# Mutating an antibody Fv against Bacillus subtilis YlxM

The target was the UPF0122 protein YlxM from Bacillus subtilis.

Target sequence: MSLEKTTRMNYLFDFYQSLLTSKQKSYMSLYYLDDFSLGEIAEEYEVSRQAVYDNIKRTEAMLEQYEEKLLLLKKFQERKEMFNKLKELASGSKEEEEITALIEALEKLD

Starting Fv, numbered sequentially along each chain: VH: EVQLVESGGGLVQPGRSLRLSCTASGFLFSTYDMDWVRQAPGKGLEWVAEIDNPLDGGHTEYAESVKGRFTISRDDSKSIVYLQMNSLRTEDTALYYCTRGSYYEYGFLFFKILDVWGKGTTVTVSS VL: DIQMTQSPSSVSASVGDRVTITCRASQSRRNRLNWYQQKPGKAPKLLIYKASSLQSGVPSRFSGSGSGTDFTLTISSLQPEDFASYFCQQGVGAPLTFGGGTKVEME

All structures and effects on binding described here came from computation, not from experiments.

## Mutant 1: H:F110→I, L:P95→H

These mutations changed CDR-H3 and CDR-L3 (H: and L: mark the antibody chains; target residues have no prefix). The starting Fv could not be placed reliably, so its contacts were unknown.

Predicted binding was much stronger, and this mutant became the template. H:I110 packed against S22, K23, S26 and Y45, with its backbone hydrogen-bonded to Y45, while L:H95 rested on E46. Isoleucine may have fitted better than the bulky ring, but either mutation could have been responsible.

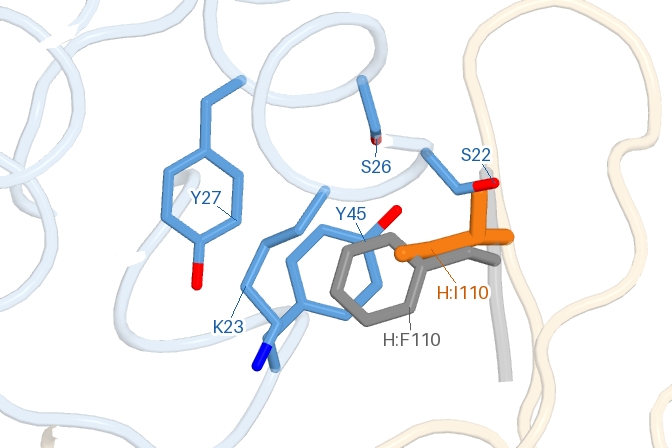
H:F110→I among S22, K23, S26 and Y45, with the old side chain gray, the new one orange and target residues blue. These views use one predicted model apiece and draw its polar contacts as dashes; the description keeps to bonds found in a majority of the models.

## Mutant 2: H:P54→E, H:F108→T, L:V92→R

H:P54 grazed R58, and L:V92 grazed E44 and Y45. H:F108 lay against S29, L30, L33 and D34, its backbone bonded to S26.

The set was predicted to be harmless but no help, and was not kept. H:T108 traded most of the packing for a hydrogen bond to D34. L:R92 gained a salt bridge to E44 as L:R32 lost one, so the exchanges may have cancelled.

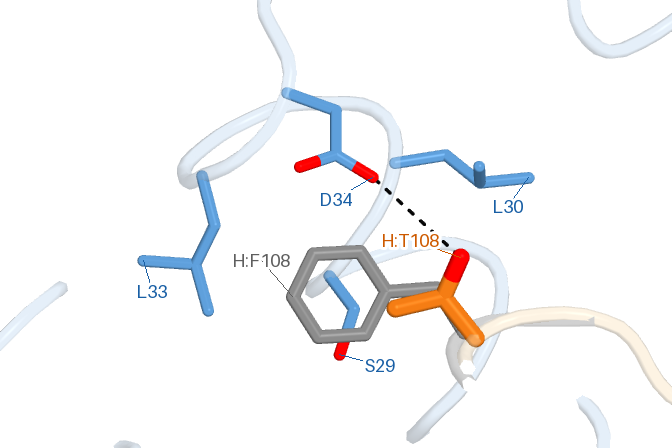
H:F108→T beside S29, L30, L33 and D34.

## Mutant 3: H:D52→Y, H:D56→S, L:V92→M, L:A94→L

In CDR-H2, H:D52 formed a salt bridge with K23, and H:D56 hydrogen-bonded to T21 and N55. L:V92 made only glancing contact, while L:A94 paired backbones with Y45.

This mutant was expected to be a far weaker binder. It had no reliable placement, so there were no new contacts to examine. Removing two acids near K23 was a plausible cause.

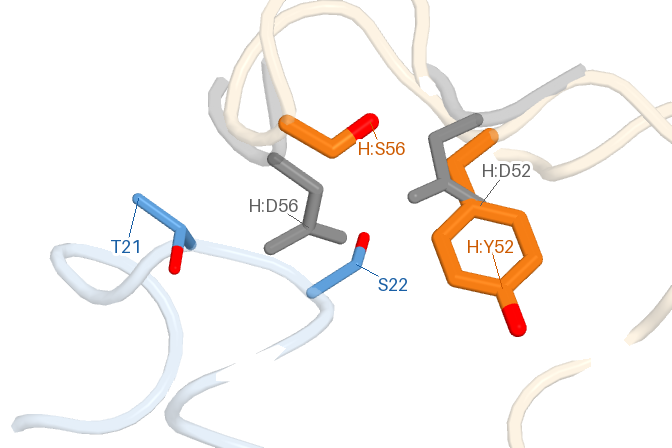
H:D56→S and H:D52→Y near T21 and S22, with the old binder overlaid on the new pose.

## Mutant 4: H:N53→H, H:F108→T, H:L109→F, L:Q90→D

H:N53 brushed T21, H:F108 covered the L30 patch, and H:L109 touched L30 and E44. L:Q90 had no lasting contact.

Predicted binding was much weaker. H:F109 added packing against F36, but L:D90 sat near the like-charged E46, and the salt bridge from H:D33 to K23 disappeared, as did hydrogen bonds to Q24 and N55. Repulsion and lost polar contacts probably outweighed the gain.

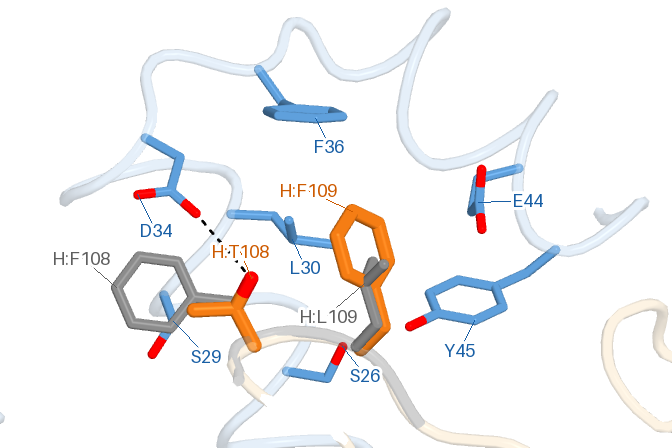
H:F108→T and H:L109→F facing L30, D34, F36 and E44.

## Mutant 5: H:F108→T, H:I113→Y, L:V92→R

H:F108 still covered the L30 patch and L:V92 skimmed E44 and Y45, whereas H:I113 had no steady partner on the target.

Predicted binding was slightly stronger, making this the new template. H:T108 again bonded to D34, and L:R92 took over the E44 salt bridge from L:R32. H:Y113 did not engage the target, so the contacts did not explain the edge over mutant 2.

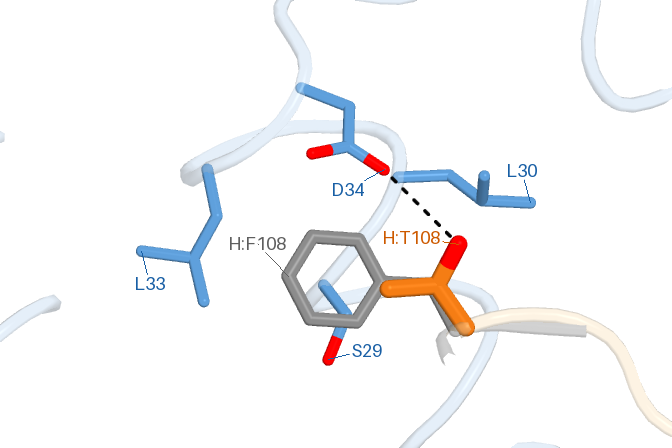
H:F108→T with S29, L30, L33 and D34.

## Mutant 6: H:D56→H, H:L109→K, H:I110→M

H:D56 bonded to T21 and N55, H:L109 touched L30 and E44, and H:I110 sat among S22, K23, S26 and Y45.

The combination was predicted to be very harmful. Although H:K109 formed a salt bridge with E44, H:H56 lost the N55 bond and H:M110 no longer packed against S22. H:L55 also let go of T21 and Q24. One added charge pair apparently could not offset these losses.

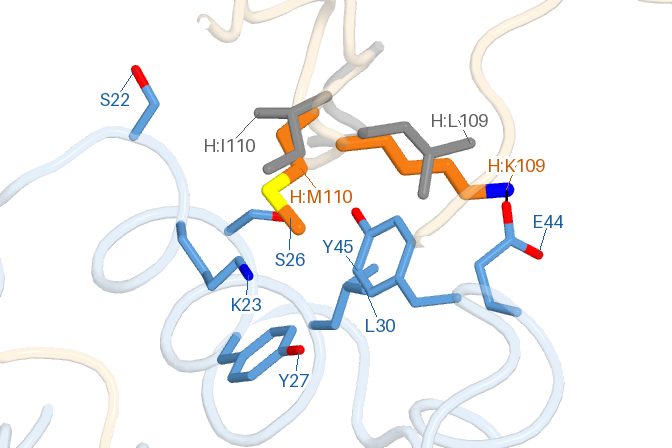
H:I110→M and H:L109→K near K23, S26, L30, E44 and Y45.

## Mutant 7: H:P54→E, H:Y106→V, L:S53→T

Of the original residues, only H:P54 reached the target, lightly touching R58.

Predicted binding was essentially unchanged, and the template stayed. The replacements remained peripheral, which probably explained the tolerance. Elsewhere, L:R29 gained a salt bridge to E44.

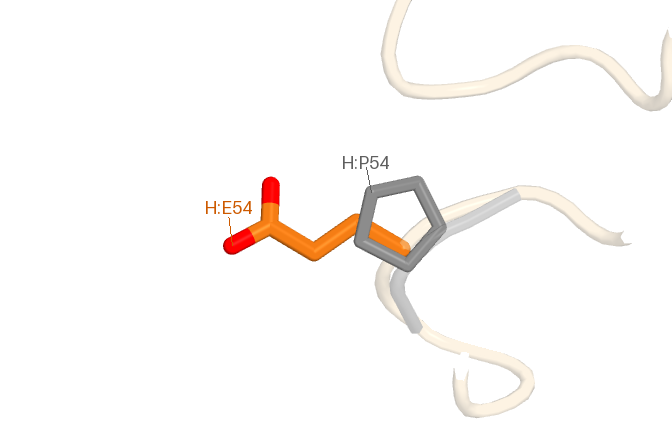
H:P54→E, with no target residue close enough to draw.

## Mutant 8: H:T31→N, H:P54→E

H:T31 in CDR-H1 made no stable contact, and H:P54 only brushed R58.

The pair was predicted to be neutral and was not carried forward. H:E54 formed no salt bridge with R58 despite their opposite charges. L:R29 paired with E43 while L:R92 lost E44, possibly an even trade.

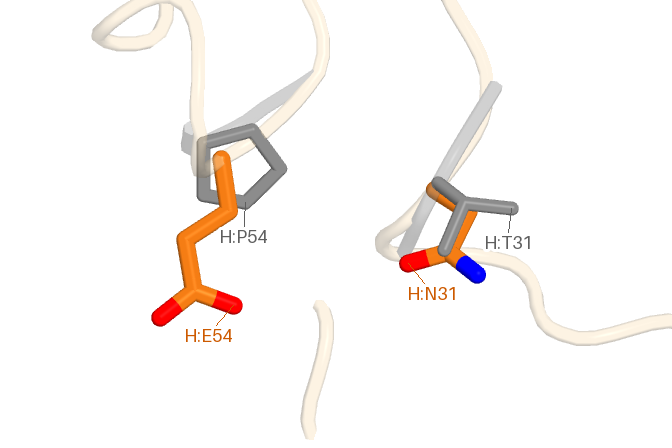
H:P54→E and H:T31→N, with no target residue near enough to show.

## Mutant 9: H:G57→Y, H:L109→N, H:I110→S, L:G93→H

H:G57 skimmed D54 and R58, and L:G93 skimmed E44 through E46. H:L109 and H:I110 supplied nonpolar packing around L30 and Y45.

A much weaker binder was predicted. H:Y57 reached N55, R58 and M62, and L:H93 reached K23, Y27 and Y45. However, H:N109 left L30, H:S110 left K23 and Y45, and H:T108 lost its hydrogen bonds. The many new contacts seemed a poor substitute for hydrophobic packing by CDR-H3.

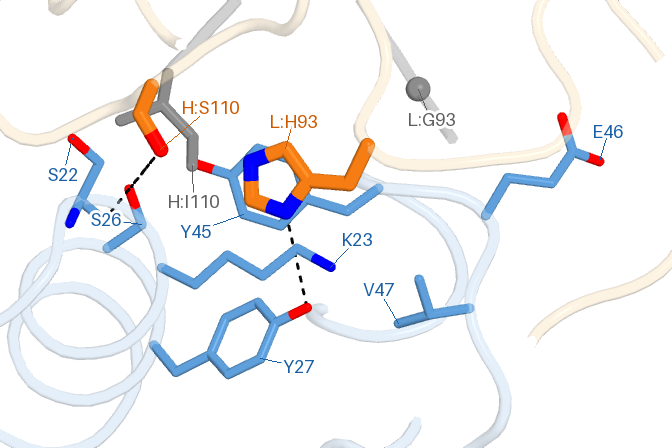
H:I110→S and L:G93→H around S22, K23, S26, Y27 and Y45.

## Mutant 10: H:T31→N, H:P54→E, H:Y106→V, H:F111→Y

Apart from H:P54 grazing R58, none of these residues consistently touched the target.

Together the mutations were predicted to be slightly helpful, and all entered the template. They added no contacts themselves. Instead, H:E105 bonded to S22, and L:R29 and L:R30 gained interactions with E44 as H:L109 and L:R92 lost theirs. The benefit may have come indirectly, through loop positioning.

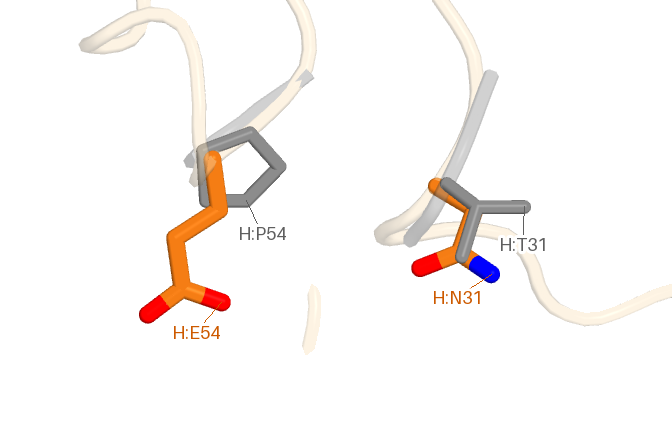
H:P54→E and H:T31→N, with no target residue within drawing range.

## Mutant 11: H:D52→R, H:G57→Y, L:R92→F

H:D52 held its salt bridge with K23. H:G57 just reached R58, and L:R92 now only skimmed E44 and Y45.

Predicted binding was far weaker, and the Fv could not be positioned with confidence. Reversing the charge beside K23 was the likeliest cause, consistent with mutant 3, although neither mutant changed H:D52 alone.

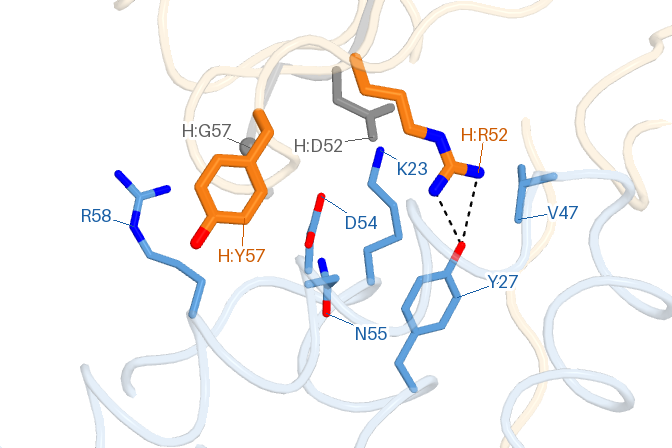
H:D52→R and H:G57→Y near K23, D54, N55 and R58.

## Mutant 12: H:E54→Q, H:Y103→E, H:T108→L

H:E54 brushed R58, H:Y103 hydrogen-bonded to K23, and H:T108 touched S29 with its backbone bonded to S26.

This was expected to be a much weaker binder. H:Q54 made a backbone bond to R58 and H:L108 added packing against L30 and D34, but H:E103 lay against S22 without bonding to K23. H:I110, L:R29 and L:R30 also lost contacts, suggesting a disturbance beyond any single bond.

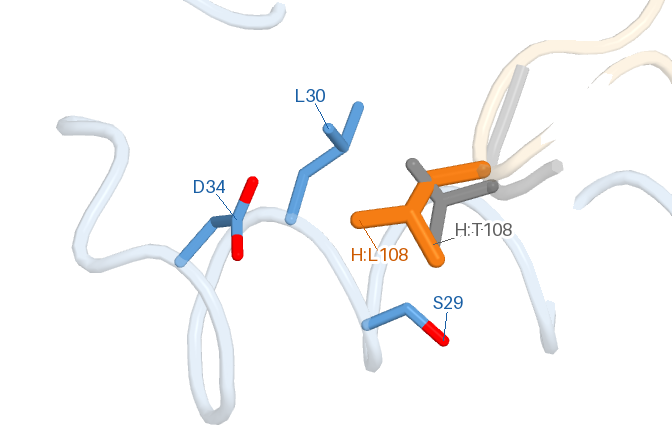
H:T108→L beside S29, L30 and D34.

## Mutant 13: H:L55→W, H:T108→S, L:A94→N

H:L55 packed against T21 and M62, H:T108 touched S29, and L:A94 paired backbones with Y45.

Predicted binding was slightly weaker. All three kept their backbone bonds, H:S108 bonded to S29 and D34, and L:N94 reached V47. The small cost may have arisen because H:W55 missed M62 and H:Y103 and H:E105 lost hydrogen bonds.

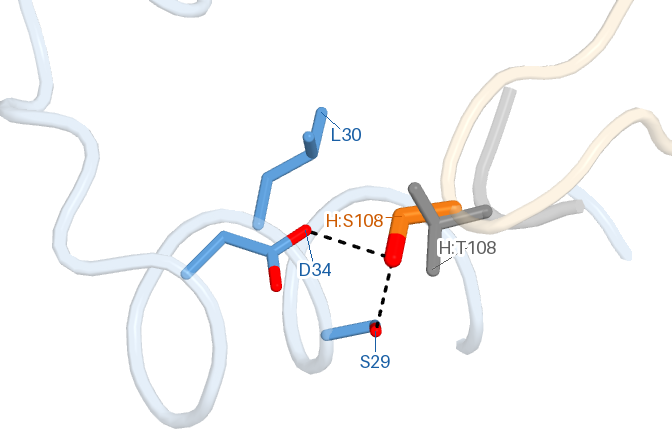
H:T108→S next to S29, L30 and D34.

## Mutant 14: H:G57→N, L:R92→K, L:G93→L

All three residues made only light contact, H:G57 with R58 and the others around E44 and Y45.

Predicted binding hardly moved, so the template was retained. H:N57 bonded to D54 and R58, L:K92 formed a salt bridge with E46, and L:L93 packed against K23, Y27 and Y45. Losses in CDR-H3, including H:I110 leaving Y45, probably offset these gains.

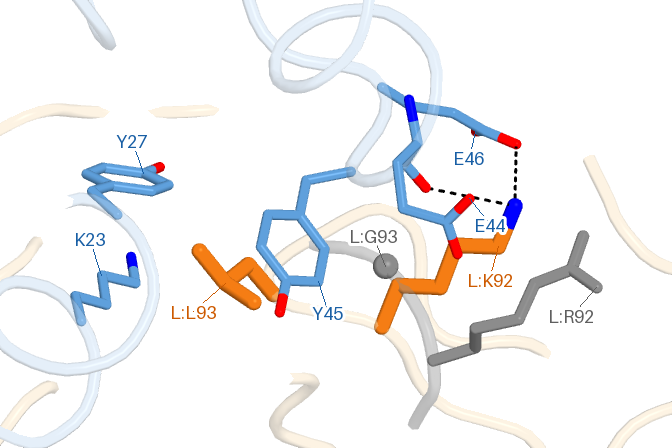
L:G93→L and L:R92→K near K23, Y27, Y45 and E46, with the old binder overlaid on the new pose.

## Mutant 15: H:H59→W, L:G93→N

H:H59 rested on A51 and D54, and L:G93 grazed E44 through E46.

The pair was predicted to be slightly harmful. H:W59 added packing against Q50 and a bond to D54, while L:N93 bonded to K23. H:Y103 and H:E105 lost their bonds to K23 and S22, so new contacts may simply have displaced existing ones.

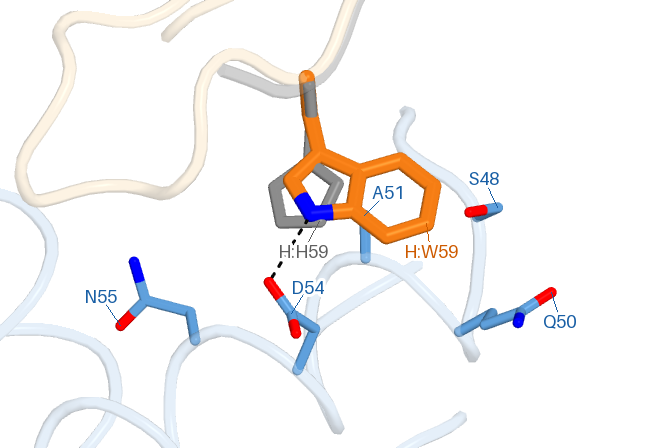
H:H59→W facing Q50, A51 and D54.

## Mutant 16: L:R30→Y, L:G93→D, L:H95→R

L:R30 in CDR-L1 held E44 through a salt bridge, a hydrogen bond and packing. L:G93 made glancing contact nearby, and L:H95 lay against E46 and bonded to it through its backbone.

Predicted binding was much weaker. L:D93 gained a salt bridge to K23, but L:Y30 left E44 for E46, L:R95 lost the backbone bond, and H:E105 lost S22 and K25. A loosened hold on the acidic stretch probably contributed.

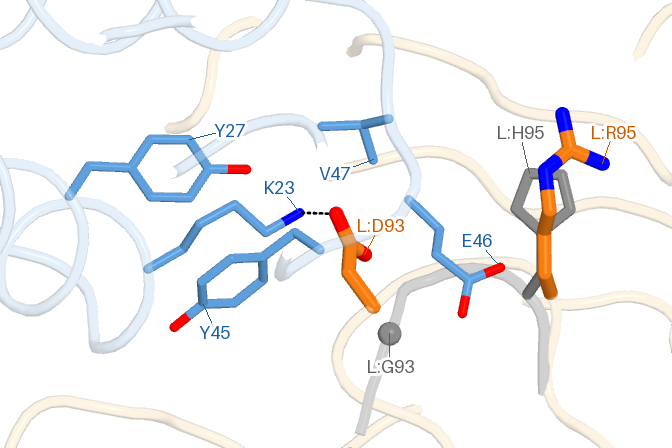
L:G93→D and L:H95→R near K23, Y45 and E46, with the old binder overlaid on the new pose.

## The best design and what the predictions favored

Mutant 10 was the best overall, combining the mutations of mutants 1, 5 and 10. It was expected to be a far stronger binder than the starting Fv, though confidence in its modelled interface was only moderate.

Final sequence: VH: EVQLVESGGGLVQPGRSLRLSCTASGFLFSNYDMDWVRQAPGKGLEWVAEIDNELDGGHTEYAESVKGRFTISRDDSKSIVYLQMNSLRTEDTALYYCTRGSYYEVGTLIYKYLDVWGKGTTVTVSS VL: DIQMTQSPSSVSASVGDRVTITCRASQSRRNRLNWYQQKPGKAPKLLIYKASSLQSGVPSRFSGSGSGTDFTLTISSLQPEDFASYFCQQGRGAHLTFGGGTKVEME

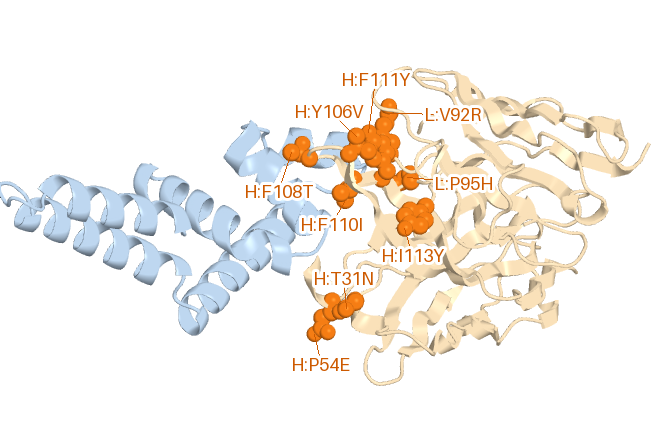
The final complex, with the target pale blue, the binder pale orange and side chains that differ from the start as orange spheres.

The predictions favored aliphatic packing from CDR-H3, with H:I110 among S22, K23, S26 and Y45, and H:L109 against L30. Complementary charges flanked this core: acidic H:D33 and H:D52 at K23, H:E105 at K25, and basic L:R29 and L:R30 at E44. H:L55 added nonpolar contact with T21 and M62, H:D56 bonded to T21 and N55, and the backbones of L:A94 and L:H95 held Y45 and E46.

They disfavored mutants that replaced H:D52 or H:D56, made H:L109 and H:I110 polar, removed H:Y103 or L:R30, or put an acid at L:Q90 near E46. Since mutations always came in groups, these assignments remained inferences. Peripheral positions such as H:31 and H:106 tolerated change, while extra contacts generally brought no predicted gain when established ones around K23 and Y45 were lost.